# Antibody variants against an anti-sigma factor antagonist

Our target is an anti-sigma factor antagonist from Amycolatopsis: MPQAFATRWTREGSEVVVTIAGEVDLTTAPRVREAVKDARDSVAPVALTTVILDLSEVEHLDSLGLAVLVETAAECHSAEQALALVCPTPVVTRPLEMTGLDGILTITASLEEAREAARKYLSGKA

Our starting antibody Fv, numbered sequentially along each chain, is: VH: QVQLVQSGAEVKKPGASVKVSCKASGYYFVSPAVNWMRQAPGQGLEWMGWIAGVRDRATYADKFQGRVTFTLDTSISTAYMELSRLRSDDTAVYYCARIDPRHTGFLYWGQGTLVTVSS VL: DVVMTQSPLSLPVTLGQPASISCRSSQSLDQEIPINFLHWYLQKPGQSPQLLIYLVSNRASGVPDRFSGSGSGTDFTLKISRVEAEDVGVYYCMQNVQLPPTFGQGTKLEIK

Predicted complex (target, then binder):
Amino acid sequence: MPQAFATRWTREGSEVVVTIAGEVDLTTAPRVREAVKDARDSVAPVALTTVILDLSEVEHLDSLGLAVLVETAAECHSAEQALALVCPTPVVTRPLEMTGLDGILTITASLEEAREAARKYLSGKA
Amino acid sequence: QVQLVQSGAEVKKPGASVKVSCKASGYYFVSPAVNWMRQAPGQGLEWMGWIAGVRDRATYADKFQGRVTFTLDTSISTAYMELSRLRSDDTAVYYCARIDPRHTGFLYWGQGTLVTVSS
Amino acid sequence: DVVMTQSPLSLPVTLGQPASISCRSSQSLDQEIPINFLHWYLQKPGQSPQLLIYLVSNRASGVPDRFSGSGSGTDFTLKISRVEAEDVGVYYCMQNVQLPPTFGQGTKLEIK
């Protein structure tokens, strides 16, 4: 019934996509943080341009999960890397909207939209 | 770095509308959201709402719901705030501002646009 | 709405003396997310607000180390160890953990 918590990530050139499934809470939020770190470390910092967090399979997102997202955005911004979230469901969008984080984070409904947002970010940077 | 340049001061009559522009330059425009604040003479700061470019989503403070509209023109990196049915108590300096994700506060501010509403 | 209450609202200070500004929130700022989204701004005469302290205690770039911030939950403090002439202006605390983002009333710092 509930999807087991899982993380995985893929790299394509200068882009990494981190996929998170299941419940993000006190016990699993550290594993999200680790997966993001591992994905970003797989590319030399000067070569990494784009980080996408695919949250489409997340079934619950608590305050510790929200904190990981804020931390990731701060890190990507400091490194001049685009960050975009794939958040097609209310399970993720509602907590983000209720806390106002949708004004801080780049929220999209699909991987295609996330890539477009990243390209716009990077083109404005150039 | 990031700069927000607003349109010039406006003088309006009660009942009119005003549209203030905020042009962004620097690293990026569409994310994070563009926030709008105002400050009446001798008063504090008041948040009016924000618009996020990626999802084309606007949120308005309750006080301004129905009178204010935010829009974006991403082709020229410009946000707009339009306030309608102006009253004398809408006289204020209007600011655009953007949150910086590392700071999570408003790091980037426009220079402000004075809107004076008088008969 | 989270109400932010500053004290004092007027702060005349002698050059070189310390200054302290209090900011109290009507609700704890670290309940929804375990991060205090509390920031301090300085608005110098005739200028836009500028970010001074972010996330309670971190100085923004270019802010002298005589400025420090502290606090958690509902009680926050900005301190200036030795006030200088360039510190004149209005100081605002602001929370943005809950919509709407809200500012304190402002504290006007003046040299007496």

Everything we say about binding, structures and outcomes alike, is computed rather than measured.

## VH Val54 to Thr

We begin in CDR-H2 with VH Val54 to Thr, which underperforms the starting sequence in silico. Valine rests against the target's Thr106 and Ala117, while the mutant has no reliable placement. Threonine is nearly the same shape, so the likely problem is a hydroxyl where a methyl sat. We keep valine.

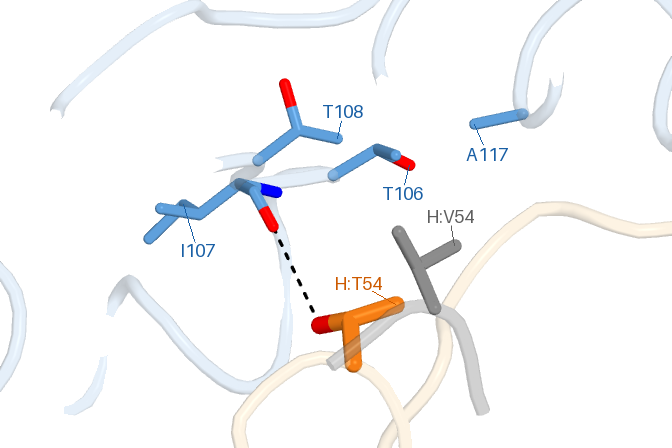
VH Val54 to Thr near target Thr106 and Ala117, with the old side chain gray, the new one orange and target residues blue. The close-ups each come from a single predicted structure, whose polar contacts are dashed; some don't hold up in repeat predictions, and the text doesn't count them.

## VH Val30 to Gln

In CDR-H1, VH Val30 to Gln also underperforms. Valine lies against target Lys120, and with glutamine the docking becomes uncertain. A compact nonpolar group may better suit the hydrocarbon stem of that lysine, and valine stays.

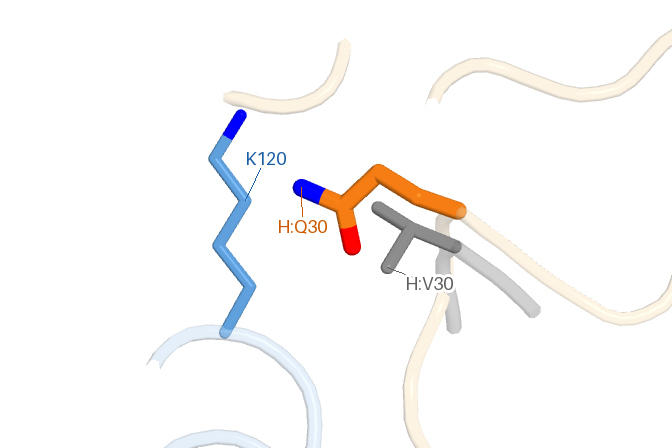
VH Val30 to Gln, laid onto the earlier design's pose, beside target Lys120.

## VH Gly53 to Glu

Back in CDR-H2, VH Gly53 to Glu far outperforms the parent sequence in silico. Glycine has no steady contact, whereas glutamate forms a salt bridge with target Lys120. Elsewhere, VH Phe29 gains packing against target Glu80, Tyr121 and Lys125, while VH Ser31 loses its hydrogen bond to target Thr106. The charge pair plausibly helps the neighboring loop settle too. We carry Glu53 forward.

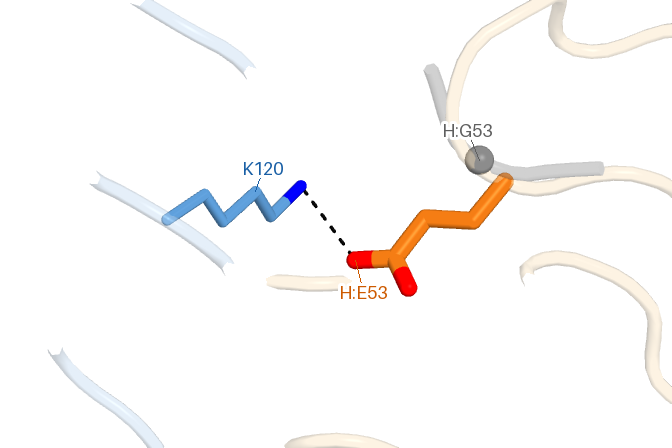
VH Gly53 to Glu, with target Lys120.

## VH Pro32 to Gln

With VH Pro32 to Gln, the design underperforms its new parent sequence by a wide margin. This CDR-H1 proline sits against target Leu105, and the mutant cannot be placed with confidence. The rigid ring may both shape the loop and supply a nonpolar surface, so we retain it.

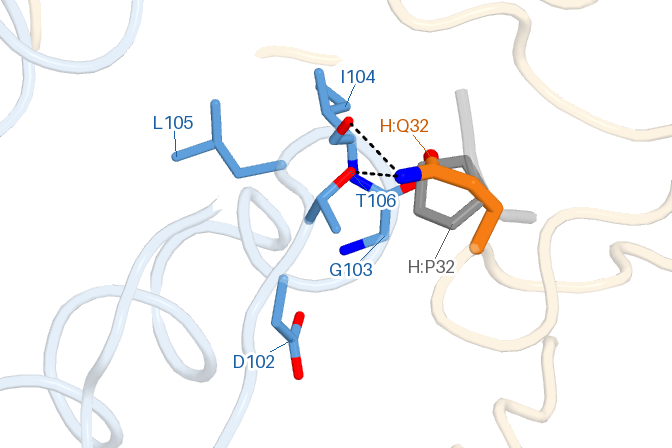
VH Pro32 to Gln, alongside target Asp102 through Thr106.

## VH Asp100 to Leu and Arg102 to His

Now we take two CDR-H3 changes, VH Asp100 to Leu and Arg102 to His, which together greatly underperform. In the parent sequence, Asp100 packs and hydrogen-bonds with target His77, while Arg102 only grazes target Ala74, His77 and Ser78. The mutant has no dependable pose. Leucine's side chain cannot make that hydrogen bond, a plausible cause, but we cannot separate the changes. Neither is kept.

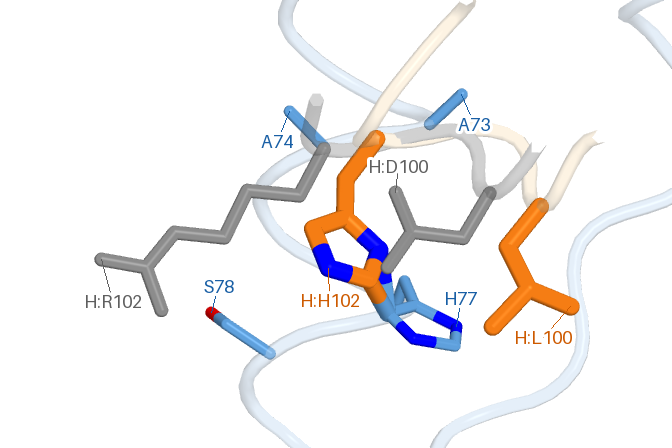
VH Asp100 to Leu and Arg102 to His, near target Ala73, Ala74, His77 and Ser78.

## VH Arg57 to Lys and Arg102 to Val

Pairing VH Arg57 to Lys with Arg102 to Val gives a mutant that outperforms the parent sequence in silico. At position 57, in CDR-H2, the salt bridge moves from target Asp102 to target Glu97. VH Val102 packs against target Ala74 and His77, which arginine only brushed. A short nonpolar side chain may fit this helix better, though either change could supply the gain. Both go forward.

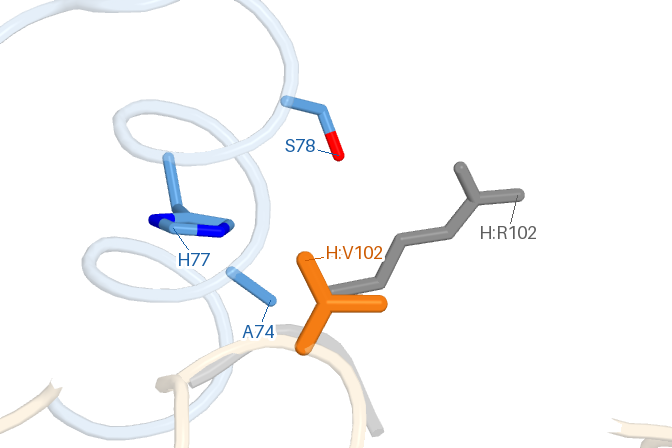
VH Arg102 to Val, with target Ala74, His77 and Ser78.

## VH Pro101 to Phe

VH Pro101 to Phe underperforms heavily. This CDR-H3 proline nestles against target Ala73 and His77, and with phenylalanine no convincing complex emerges. The aromatic ring may be too bulky, or the loop may need proline's stiffness. Proline remains.

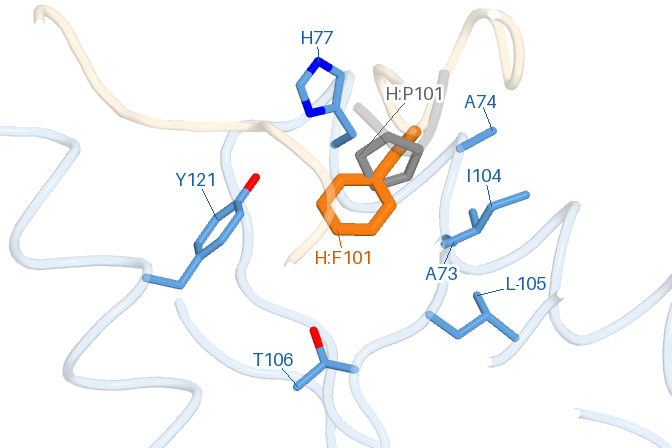
VH Pro101 to Phe, among target residues including Ala73, His77, Ile104 and Tyr121.

## VL Leu99 to Ser

Over in CDR-L3, VL Leu99 to Ser performs about level with the parent sequence. Leucine touches target Gly100, while serine just skims target Glu97 and Met98. VH Val54 picks up target Thr108, and VH Phe29 loses target Tyr121. Leucine's contact therefore seems dispensable, but with no gain the parent sequence stands.

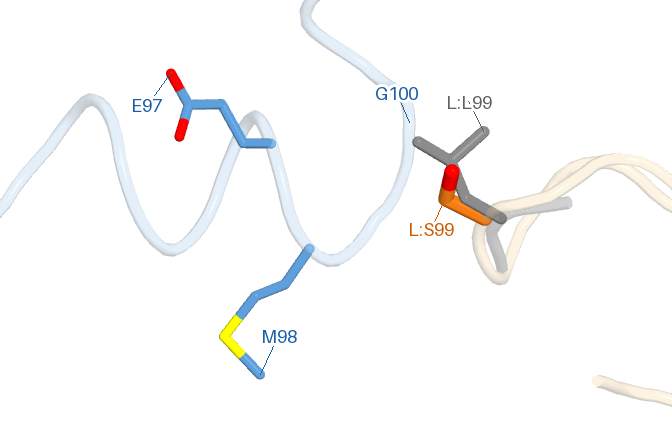
VL Leu99 to Ser, near target Glu97, Met98 and Gly100.

## VH Tyr27 to Asn and Ala33 to Asp

Combine VH Tyr27 to Asn with Ala33 to Asp, both in CDR-H1, and the mutant severely underperforms in silico. Tyr27 lies along the target's tail, Gly124 to Ala126, and Ala33 meets target Gly103. The mutant's placement is unresolved. Losing the aromatic surface could hurt, as could forcing a charge into a close fit. We drop both changes.

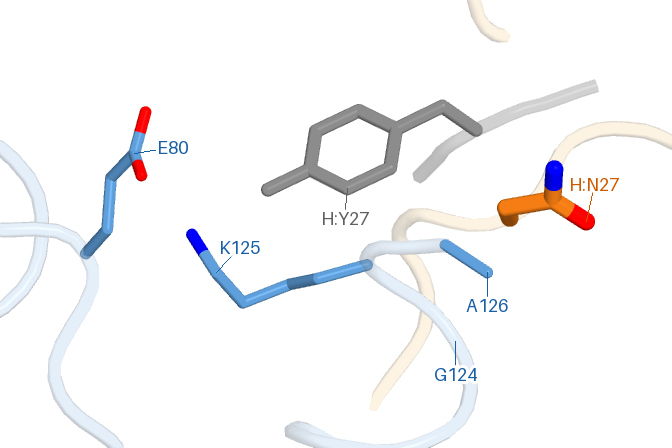
VH Tyr27 to Asn, with target Glu80, Gly124, Lys125 and Ala126.

## VH Phe29 to Ser

In the same loop, VH Phe29 to Ser roughly matches the parent sequence. Phenylalanine contacts target His77, Glu80 and Tyr121, and serine keeps only Tyr121. Meanwhile, VH Arg55 gains a salt bridge to target Asp102, which may offset the lost packing. We continue with phenylalanine.

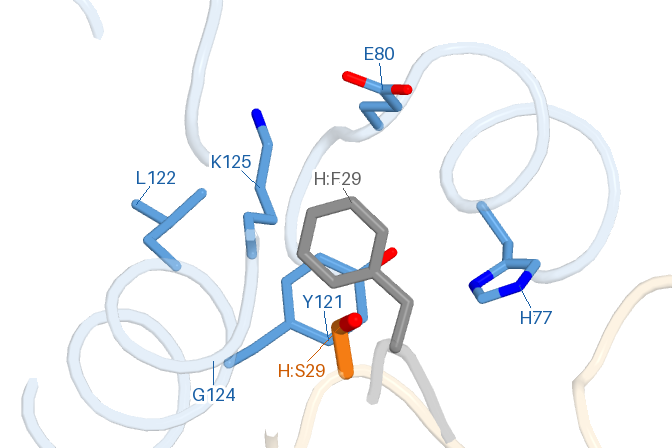
VH Phe29 to Ser, with target residues including His77, Glu80 and Tyr121.

## VH Ala52 to Asp

Changing VH Ala52 to Asp, in CDR-H2, yields a mutant that outperforms the parent sequence by a large margin in silico. Alanine has no consistent contact, and aspartate only brushes target Asp102, a like charge, so direct contact does not explain the gain.

The effect may be indirect. VH Arg55 gains a salt bridge to target Asp102, VH Phe29 reaches target Leu122, and VH Pro32 meets target Thr106, although VH Ile99 leaves target Ile104. Asp52 joins the parent sequence.

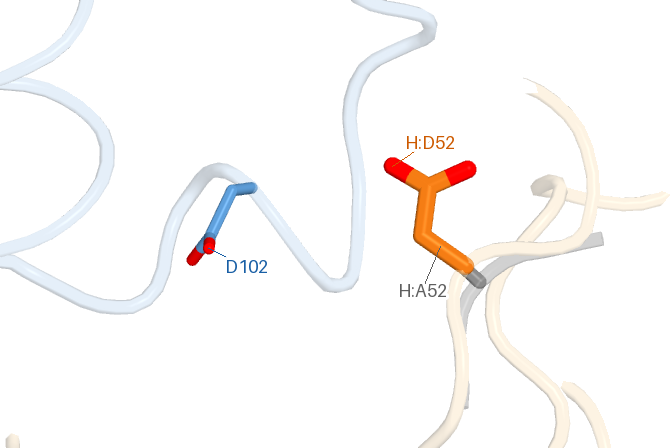
VH Ala52 to Asp, beside target Asp102.

## VL Ile35 to Glu

In CDR-L1, VL Ile35 to Glu sharply underperforms. Isoleucine covers Ala67 and Val70 on a target helix, and the mutant finds no trustworthy pose. That nonpolar patch probably cannot repay the cost of stripping water from a carboxylate. Isoleucine stays.

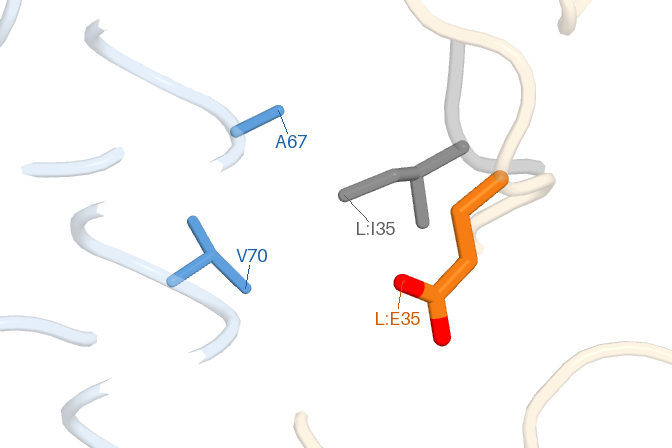
VL Ile35 to Glu, laid onto the earlier design's pose, with target Ala67 and Val70.

## VH Pro101 to Phe, with Asp52 present

We return to VH Pro101 to Phe on the current parent sequence, and it again greatly underperforms. Proline's packing with target Ala73 and His77 gives way to an uncertain complex. The apparent need for a small or rigid residue persists, and we keep proline.

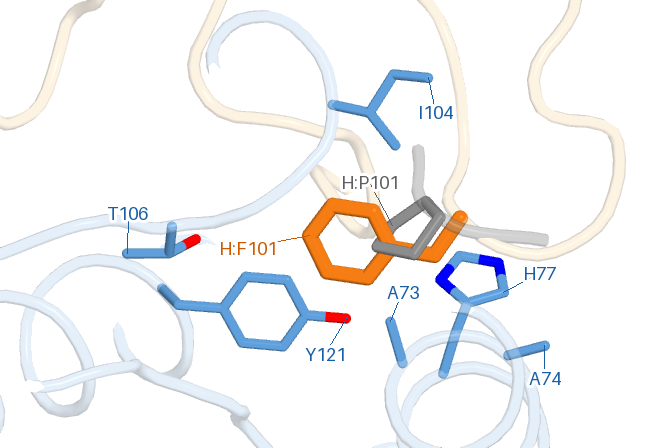
VH Pro101 to Phe, near target residues including Ala73, Ala74 and His77.

## VH Ser31 to Trp and Glu53 to Gln

Together, VH Ser31 to Trp and Glu53 to Gln underperform by a long way in silico. Ser31 packs against target Ile104 and hydrogen-bonds to its backbone, while Glu53 by now only grazes target Lys120. Neither replacement holds a steady contact.

Around them, VH Tyr28 gains a backbone hydrogen bond with target Gly124, and VH Pro32 gains target Ile104 and Leu105. However, VH Phe29 loses target Glu80 and Leu122, and VH Val54 loses target Ala117. Added bulk, lost charge or both could be responsible, and we keep neither change.

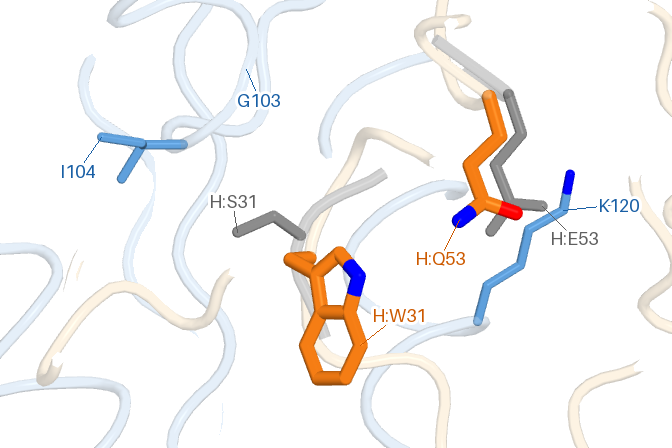
VH Ser31 to Trp and Glu53 to Gln, with target Gly103, Ile104 and Lys120.

## VH Ala52 to Asp, Gly53 to Glu, Arg57 to Lys and Arg102 to Val

These four changes make our best design, which far outperforms the start in silico and has a confidently predicted interface: VH: QVQLVQSGAEVKKPGASVKVSCKASGYYFVSPAVNWMRQAPGQGLEWMGWIDEVRDKATYADKFQGRVTFTLDTSISTAYMELSRLRSDDTAVYYCARIDPVHTGFLYWGQGTLVTVSS VL: DVVMTQSPLSLPVTLGQPASISCRSSQSLDQEIPINFLHWYLQKPGQSPQLLIYLVSNRASGVPDRFSGSGSGTDFTLKISRVEAEDVGVYYCMQNVQLPPTFGQGTKLEIK

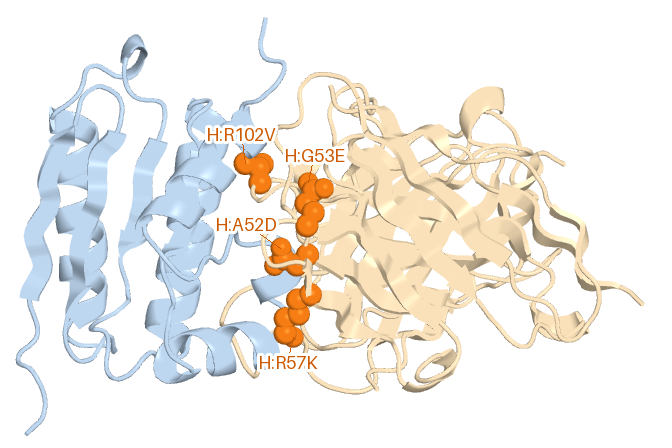
The final complex, with the target pale blue, the binder pale orange and side chains that differ from the start as orange spheres.

So what does this target want? In CDR-H2, the predictions favor acidic residues at VH 52 and 53, the latter near target Lys120, and nonpolar Val54 against target Ala117. Basic VH Arg55 and Lys57 meet target Glu97, with Arg55 also reaching target Asp102.

Along the target helix from Leu66 to His77, they favor nonpolar packing from VL Ile33, Ile35 and Phe37 and compact VH Pro101 and Val102, plus a hydrogen bond from VH Asp100. Remember that VH Lys57 and Val102 are supported only as a pair. In CDR-H1, small Ser31, Pro32 and Ala33 fit against target Gly103 to Thr106, while aromatic residues meet the target's C-terminal end. VH 29 and VL 99 each tolerate serine.

The predictions argue against polar replacements for VH Val30, Pro32 and Val54, an aromatic ring at VH 101, and a negative charge at VL 35.